# A nanobody against a mixed acidic and nonpolar site on a MarR regulator

A surface that sets charged groups beside nonpolar ones asks two things of a binder: it must cover the hydrocarbon without stranding the charges away from water. The target here, a MarR family winged helix-turn-helix transcriptional regulator from Actinoalloteichus, posed this problem on a helix where glutamates alternated with leucine, phenylalanine and alanine.

Target sequence: MPLDVAVGARAVSAEPWVMWETLIAAVQRWTVQPADALRNCHGISVYDYRLLRLLARAPQPMRKAIANTALDLPPRSLDHSVVRLADRGYLTVTGRGSGKRLALTDLGIEFLEAVVETLRSATADSLAGTSLAPGDRAVLISLLNRLRR

Starting nanobody (VHH): DVQLVESGGGLVNPGGSLRLSCAASGRTLGLLLMGWFRQAPGKEREFVVAITKRGRIYDAVSLEGRFTISRDNAKNTVYLQINSLRPEDTAVYYCASSYNLDVRRYNSESQYAYWGQGTLVTVSS

Computed backbone of the complex, before any changes:
Amino acid sequence: MPLDVAVGARAVSAEPWVMWETLIAAVQRWTVQPADALRNCHGISVYDYRLLRLLARAPQPMRKAIANTALDLPPRSLDHSVVRLADRGYLTVTGRGSGKRLALTDLGIEFLEAVVETLRSATADSLAGTSLAPGDRAVLISLLNRLRR
Amino acid sequence: DVQLVESGGGLVNPGGSLRLSCAASGRTLGLLLMGWFRQAPGKEREFVVAITKRGRIYDAVSLEGRFTISRDNAKNTVYLQINSLRPEDTAVYYCASSYNLDVRRYNSESQYAYWGQGTLVTVSS
């Protein structure tokens, strides 16, 4: 793979590695404020948030193995999130071993609603300092969804 | 930052009623739990009652239902109705709030990140 990319202003080219590097840099910049808000306000990680969101948007109870596959997280990260969130009363764990199932509690649903309100504010604040217009956001979301397939 | 301002304290006769208010301002979006603690003279501060944004209530068993909490989310305000007042209810009442609720610690001061200055309730003997 050639790594001798031109120095200076980055050309608007269709090269896959330029797009990949641009995306990584953008994500790293824009993720800081929402992640800090999750930690400082709600005492949770982005991984915790992703698990709660997954459970809220899918049939429950959900097999833990299915959640692990859907989140594509390191196995230890999911186990840690499950223990933390269950201890706080946000989800329940039923079954044993490979038969473990996860479900949100009523408190978990209410907590996630509060988290989403915090994230709306934090993500809006994160974007306020950029040159992205609201129409640009819709285009970006469409392109990113195509990338996810 | 969240600011909490209590009001409604005062002097009341035994058997009377009182309604305390606590208005939240600042970063109130995402604020999950609001509640009340009290501190009687010479005693440690103790949990009274708390309410979530959807109206789930956590109360101290020892208060026998004389304390009723409600919440107006549009005004970011929580209310504490105290009925059948007794001299032992004399205390400074503090409003407290949190973005979290650990179900194991709803009655712990460490659960609550933000605190008001307190409002004094005096029940004459």
């Amino acid at each position: 793979m050639p790594l001798d990319v031109a120095v200076g202003a980055r050309a608007v080219s269709a090269e896959p590695w330029v797009m990949w590097e641009t995306l990584i840099a953008a994500v790293q910049r824009w993720t800081v404020q929402p992640a800090d808000a999750l930690r400082n306000c709600h005492g949770i990680s982005v991984y915790d948030y992703r698990l709660l969101r997954l459970l809220a948007r899918a049939p429950q109870p959900m097999r833990k193995a299915i959640a692990n596959t859907a989140l594509d997280l390191p196995p230890r990260s999911l186990d840690h999130s499950v223990v933390r969130l269950a201890d706080r009363g946000y989800l329940t764990v039923t079954g044993r071993g490979s038969g473990k199932r996860l479900a949100l509690t009523d408190l978990g649903i209410e907590f996630l609603e509060a988290v989403v309100e915090t994230l709306r504010s934090a993500t809006a604040d994160s974007l306020a300092g950029t040159s992205l217009a609201p129409g640009d956001r819709a285009v970006l979301i469409s392109l990113l969804n195509r990338l996810r397939r | 930052d969240v600011q909490l301002v209590e009001s409604g304290g005062g002097l009341v006769n035994p058997g009377g009623s009182l309604r305390l208010s606590c208005a939240a301002s600042g970063r109130t979006l995402g604020l999950l739990l609001m509640g009340w603690f009290r501190q009687a003279p010479g005693k440690e501060r103790e949990f009274v009652v708390a309410i979530t944004k959807r109206g789930r209530i956590y109360d101290a068993v020892s208060l026998e239902g004389r304390f009723t909490i409600s919440r107006d989310n549009a005004k970011n305000t929580v209310y504490l109705q105290i009925n059948s007042l007794r001299p032992e209810d004399t205390a400074v009442y503090y409003c407290a709030s949190s973005y979290n609720l650990d179900v194991r610690r709803y009655n712990s001061e460490s659960q609550y990140a933000y605190w008001g200055q307190g409002t004094l309730v005096t029940v004459s003997s």

Numbering is sequential along each chain and follows no antibody scheme. Nothing was measured in a laboratory: all structures were predicted, and each effect was judged by how the model scored the interface.

At the start, the binder's CDR1 and CDR2 loops faced the helix bearing target E110, E113 and E117. CDR3 reached across target C41, H42 and L107 and the stretch from D87 to Y90. Each new design was made from the best design so far and compared with it.

## CDR1 and CDR2 along the acidic helix

The first design carried G30L/L32S, and its computed binding went down sharply. Binder G30 had made a backbone hydrogen bond to target E117, while L32 had covered target E110, F111 and A114. The new complex could not be modelled reliably. Added bulk at 30 and lost nonpolar surface at 32 were both plausible causes, which this pair could not separate.

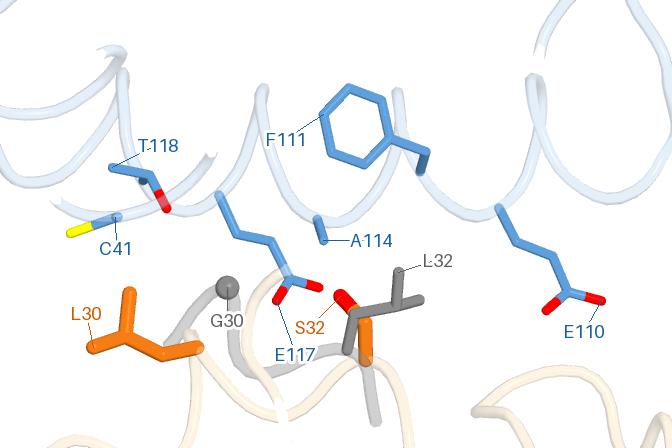
G30L/L32S near target E110, F111, A114 and E117, with old side chains in gray, new ones in orange and target residues in blue. Only one of the repeated predictions is pictured each time, with dashes for its possible hydrogen bonds; only those that persist from model to model count as bonds in the text.

G30S/L101I was predicted to be neutral and was not carried forward. In place of the glycine's bond to target E117, binder S30 hydrogen-bonded to target T118 and to the backbone of A114 and T118. In CDR3, I101 kept the leucine's backbone bond to target Y90 and its contact with L107. The new polar contacts brought the pair no net gain.

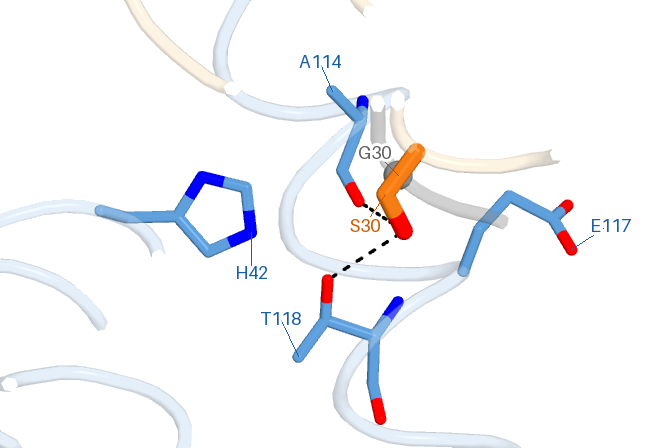
G30S beside target A114, E117 and T118.

With R54I, predicted binding was much weaker. This CDR2 arginine had lain against target E110, bonded to it through its backbone, and formed a salt bridge with E113. No dependable arrangement emerged for the isoleucine design. A short, branched hydrocarbon cannot pair with a carboxylate, so the acidic face probably needed arginine's charge and reach.

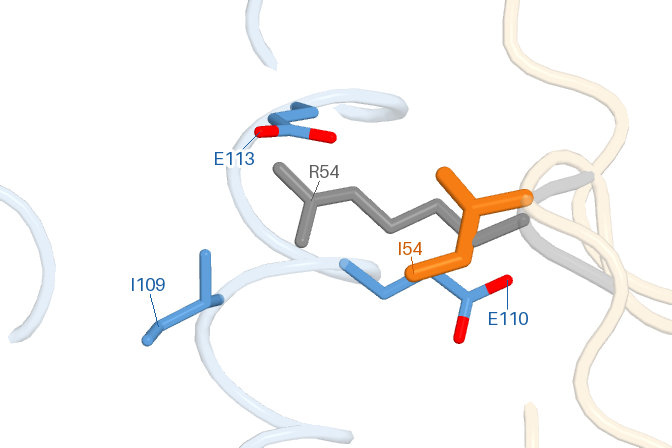
R54I with target I109, E110 and E113.

T52R/V103T was inferior by the score. Binder R52 exchanged the threonine's hydrogen bond to target E110 for a salt bridge and also reached L107. In CDR3, however, V103 had rested on target R88 and G89 with a backbone-to-backbone bond to R88, whereas T103 only grazed L107. Binder L32, D102 and R104 also lost contact with target F111, R88 and D87, respectively. The salt bridge apparently could not offset this loosening, whichever edit caused it.

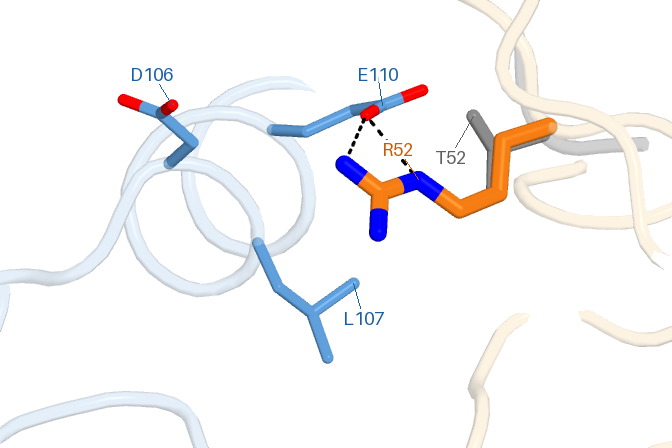
T52R near target D106, L107 and E110.

T52D was predicted to be strongly deleterious. Binder T52 had touched target E110 and hydrogen-bonded to it, and with aspartate there the model found no convincing complex. The likely reason was repulsion between two neighboring carboxylates.

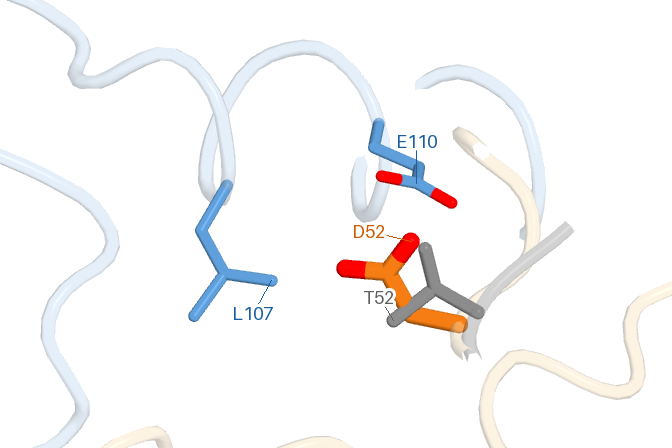
T52D near target L107 and E110, with the variant laid onto the earlier design's pose.

After L29Y, computed binding was essentially unchanged, and the leucine stayed. Binder L29 had only brushed target E117 and T118. Tyrosine added an equally faint contact with S121, suggesting that a larger side chain found little to grip at this edge of CDR1.

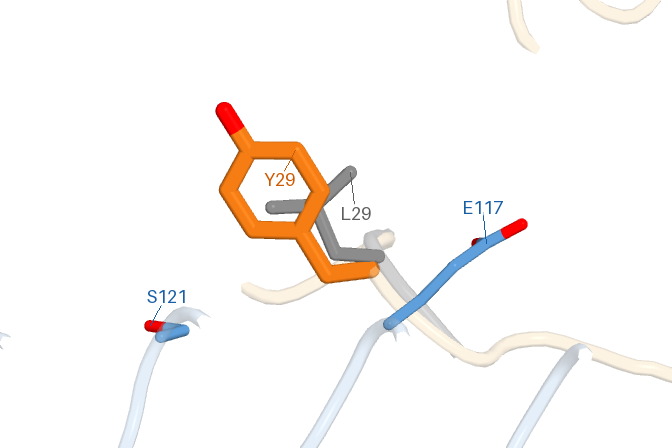
L29Y beside target E117 and S121.

G30E made predicted binding weaker. The binder's new glutamate lay against target E117 and T118, but the backbone hydrogen bond to E117 disappeared. A long acid next to another acid was probably a poor exchange for glycine's close approach.

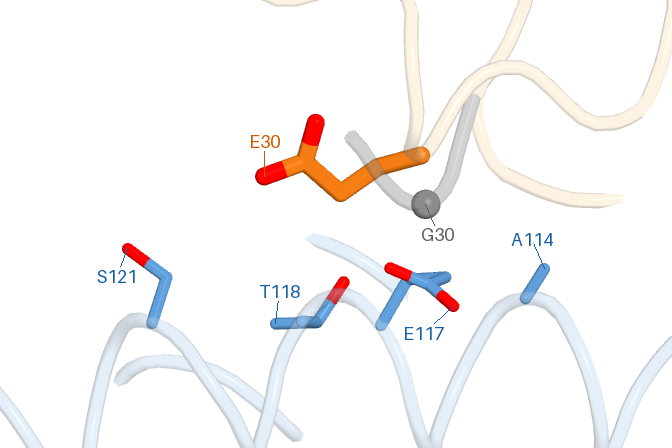
G30E with target A114, E117, T118 and S121.

## The patch around target L107 and F111 and its neighbors

L32F/N100F was superior by the score and became the best design so far. Binder F32 kept the leucine's contacts with target E110, F111 and A114 and extended to L107. In CDR3, N100 had touched target H42 and hydrogen-bonded to the backbone of C41; F100 gave up that bond and lay against H42, R88 and F111. Two rings now met target F111, plausibly burying more nonpolar surface, though neither edit could be credited alone.

CDR2 also adjusted around target E110. Binder R56 gained a salt bridge to it, while T52 kept only its hydrogen bond and K53 lost its backbone bond.

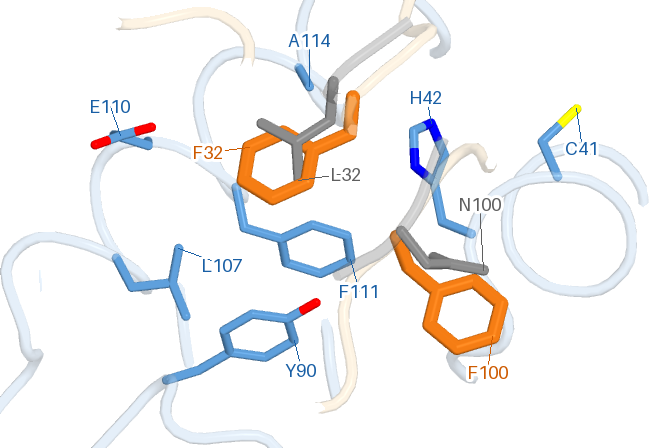
L32F/N100F among target C41, H42, Y90, L107, E110, F111 and A114.

L101I, now made alone, sent computed binding up and was carried forward. Binder I101 retained the backbone bond to target Y90 and the contact with L107, and it also pressed against Y90. Isoleucine branches closer to the backbone than leucine, which may have suited the space beside that tyrosine. The same edit had been part of a neutral pair earlier, so its value may have depended on the two phenylalanines or been masked by G30S.

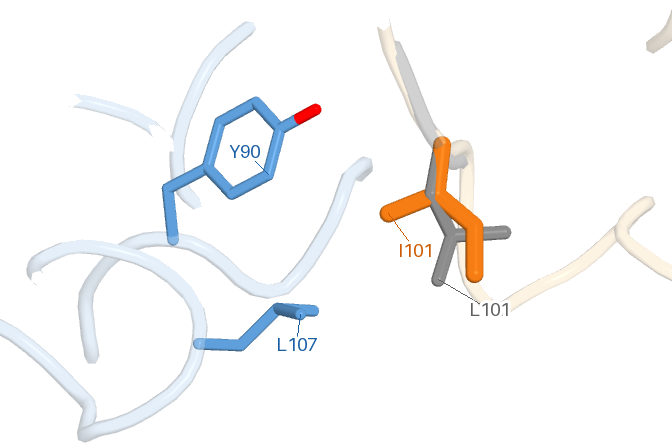
L101I with target Y90 and L107.

For G30M, predicted binding was far weaker. Where binder G30 had bonded through its backbone to target E117, the methionine design yielded no trustworthy structure. Methionine is flexible and uncharged, so the result pointed to a shortage of room beside the helix.

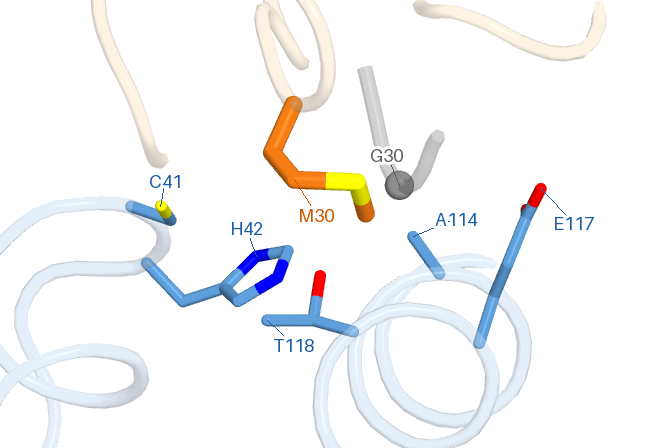
G30M near target H42, A114, E117 and T118.

F100Q/R105S was predicted to be deleterious. Binder Q100 still touched target H42 and made a hydrogen bond to R88, but lacked the ring's broader contact with R88 and F111. Neither arginine nor serine at binder position 105 engaged the target steadily. The lost ring was therefore the likelier cause, although an indirect effect of R105S on the loop remained possible.

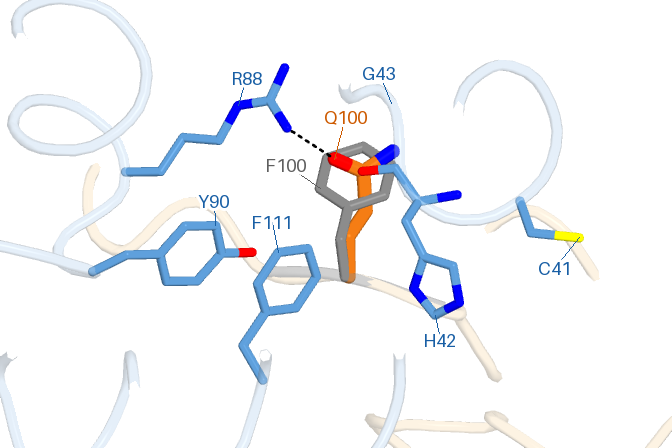
F100Q with target H42, R88, Y90 and F111.

With T52S/F100N, computed binding fell steeply. Binder S52 preserved the hydrogen bond to target E110. N100 bonded to the backbone of target H42 and touched F111, but no longer lay against H42 or R88. The binder also lost the contacts of F32 with target A114 and I101 with target Y90, along with the R56 salt bridge. Backbone bonds from binder K53 and R54 to target E110 appeared without making up the loss. Removing the ring may have unsettled its neighbors, though T52S could have contributed.

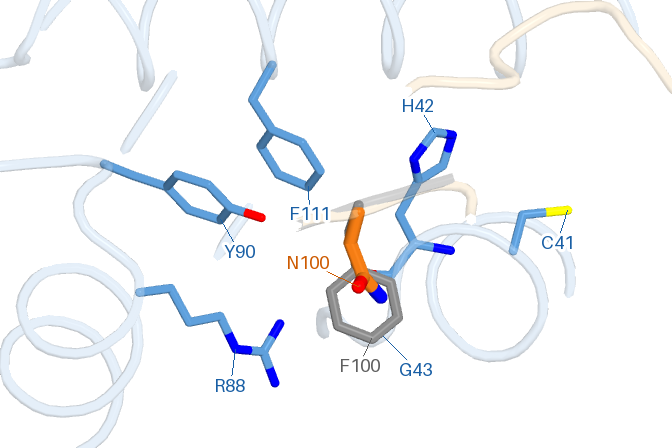
F100N near target C41, H42, R88, Y90 and F111.

L29G/F100I was far inferior by the score. Binder G29 skimmed target E117 and T118 much as leucine had. I100 reached only target H42, losing R88 and F111, while binder T52, K53 and R54 made additional contacts with target E110. Nonpolar character alone seemed insufficient at 100, where a flat ring had spanned the gap. Extra flexibility from the glycine could also have cost something.

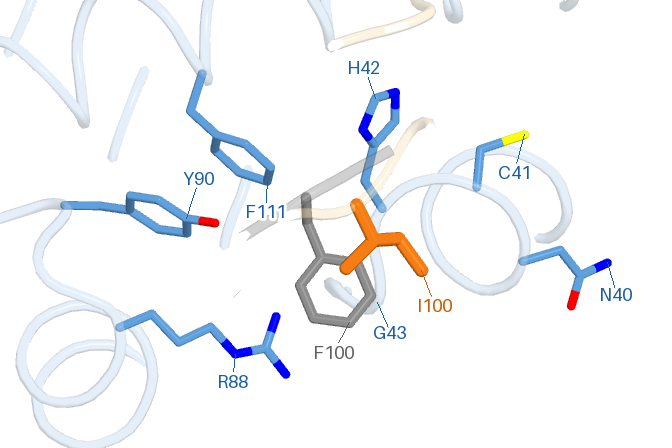
F100I with target C41, H42, R88, Y90 and F111.

F100N/V103Y was predicted to be highly deleterious. The pair removed the binder's ring from target H42, R88 and F111, and put a bulky tyrosine where V103 had fitted against target R88 and G89. Both changes could have disturbed CDR3, but the predicted complex was too uncertain to show how.

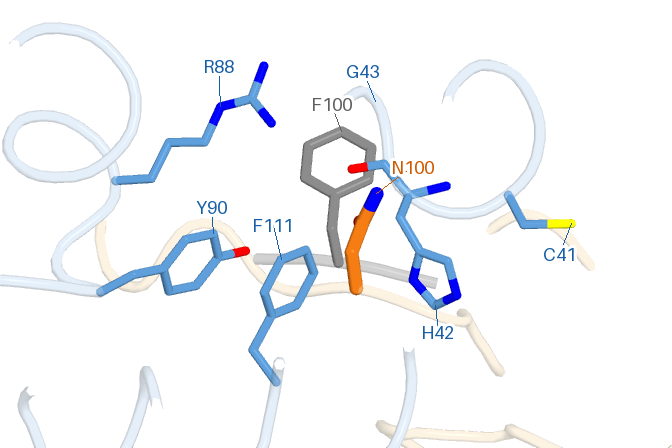
F100N beside target H42, G43, R88 and F111.

F32T left predicted binding much weaker. Binder F32 had spanned target L107, E110, F111 and A114, and the threonine design had no well-defined placement on the target. Together with the earlier design containing L32S, this suggested that a small hydroxyl-bearing side chain could not cover the patch as leucine or phenylalanine did.

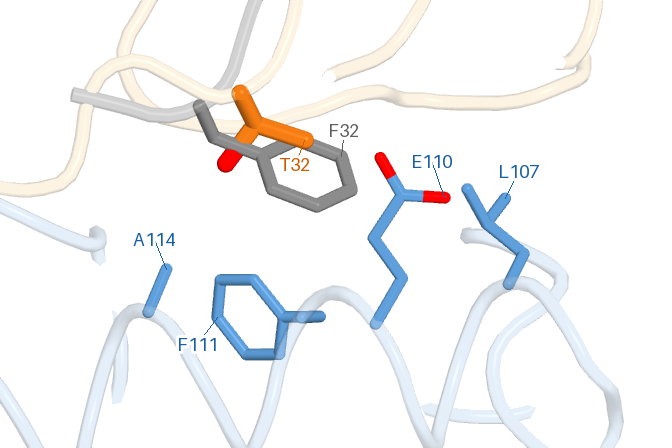
F32T near target L107, E110, F111 and A114.

## The rim near target C41, H42 and T118

G30L, this time alone, drove computed binding far down. Binder L30 touched target C41 and no longer bonded to E117, and binder Y99 lost its backbone bond to target H42. The leucine seemed to have displaced the loops. Backbone bonds from binder K53 and R54 to target E110 again appeared in a poorer design, so they were no sign of a better fit overall.

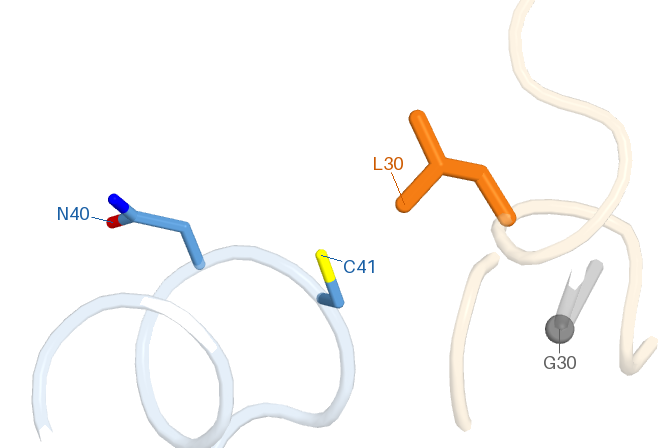
G30L near target N40 and C41, with the old binder laid onto the new pose.

L29S/Y99F was predicted to be beneficial and became the best design so far. Binder S29 made a backbone hydrogen bond to target T118, which leucine had scarcely reached. F99 kept the tyrosine's contacts with target C41 and H42, including the backbone bond to H42, so the hydroxyl appeared dispensable. Serine may have let CDR1 settle closer, but the gain could not be assigned to either edit.

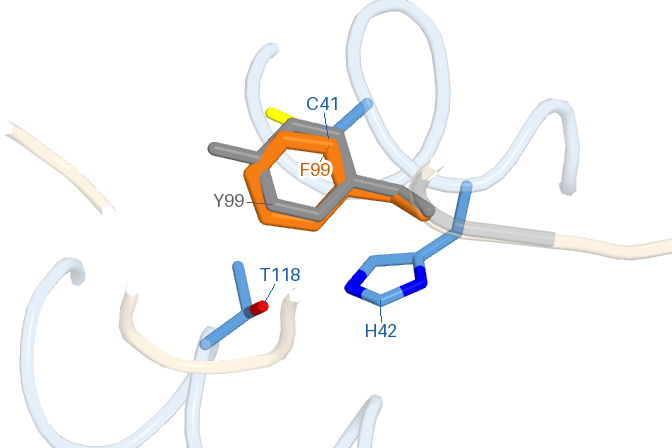
Y99F with target C41, H42 and T118.

With G30F/D102E, predicted binding was far weaker. Binder G30 had bonded to target E117 and D102 had leaned on target R88; after the edits, no credible complex was obtained. A ring at 30 fitted the pattern of crowding at that position, leaving the effect of the longer acid at 102 unknown.

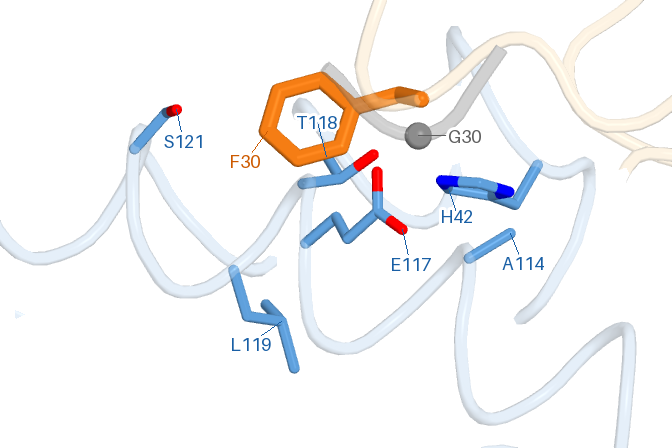
G30F near target A114, E117 and T118, with the variant laid onto the earlier design's pose.

## The interface as a whole

The best design overall carried L29S/L32F/Y99F/N100F/L101I. It was far superior to the start by the score, and its interface was predicted with confidence.

Final nanobody: DVQLVESGGGLVNPGGSLRLSCAASGRTSGLFLMGWFRQAPGKEREFVVAITKRGRIYDAVSLEGRFTISRDNAKNTVYLQINSLRPEDTAVYYCASSFFIDVRRYNSESQYAYWGQGTLVTVSS

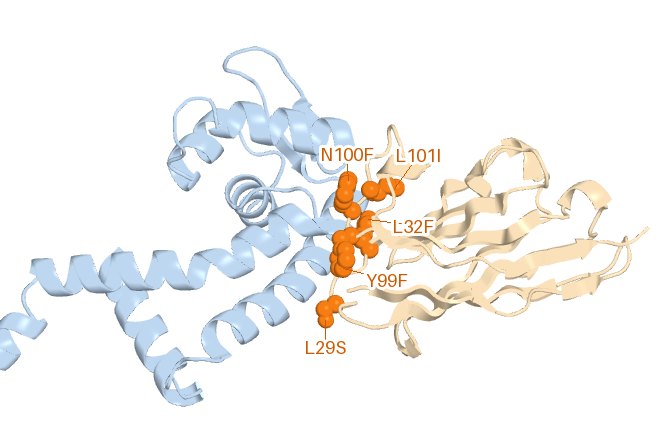
The whole final complex, with the target in pale blue, the binder in pale orange and the side chains that differ from the start as orange spheres.

The predictions favored a nonpolar center with charged and polar partners around it. Binder position 32 needed a large hydrophobic side chain over target L107, F111 and A114. Phenylalanine at 100, spanning target H42, R88 and F111, outperformed designs with glutamine, asparagine or isoleucine there, although that position was never edited alone. Isoleucine suited 101 beside target Y90 and L107, and an aromatic ring at 99 covered target C41 and H42.

Along the acidic helix, the predictions favored a small hydrogen-bond donor at binder 52 and arginine at 54. In the best design, binder K53, R54 and R56 paired with target E117, E113 and E110, respectively. At the other edge, binder V103 held the backbone of target R88, D102 lay against that arginine, and R104 formed a salt bridge with target D87. Binder position 30 was best left as glycine, with serine apparently tolerated, while 29 was more permissive and ended as serine.

The changes to avoid, by these predictions, were bulk at binder position 30, acids facing the target's glutamates, loss of the arginine at 54, and small polar side chains in place of the rings that covered target F111.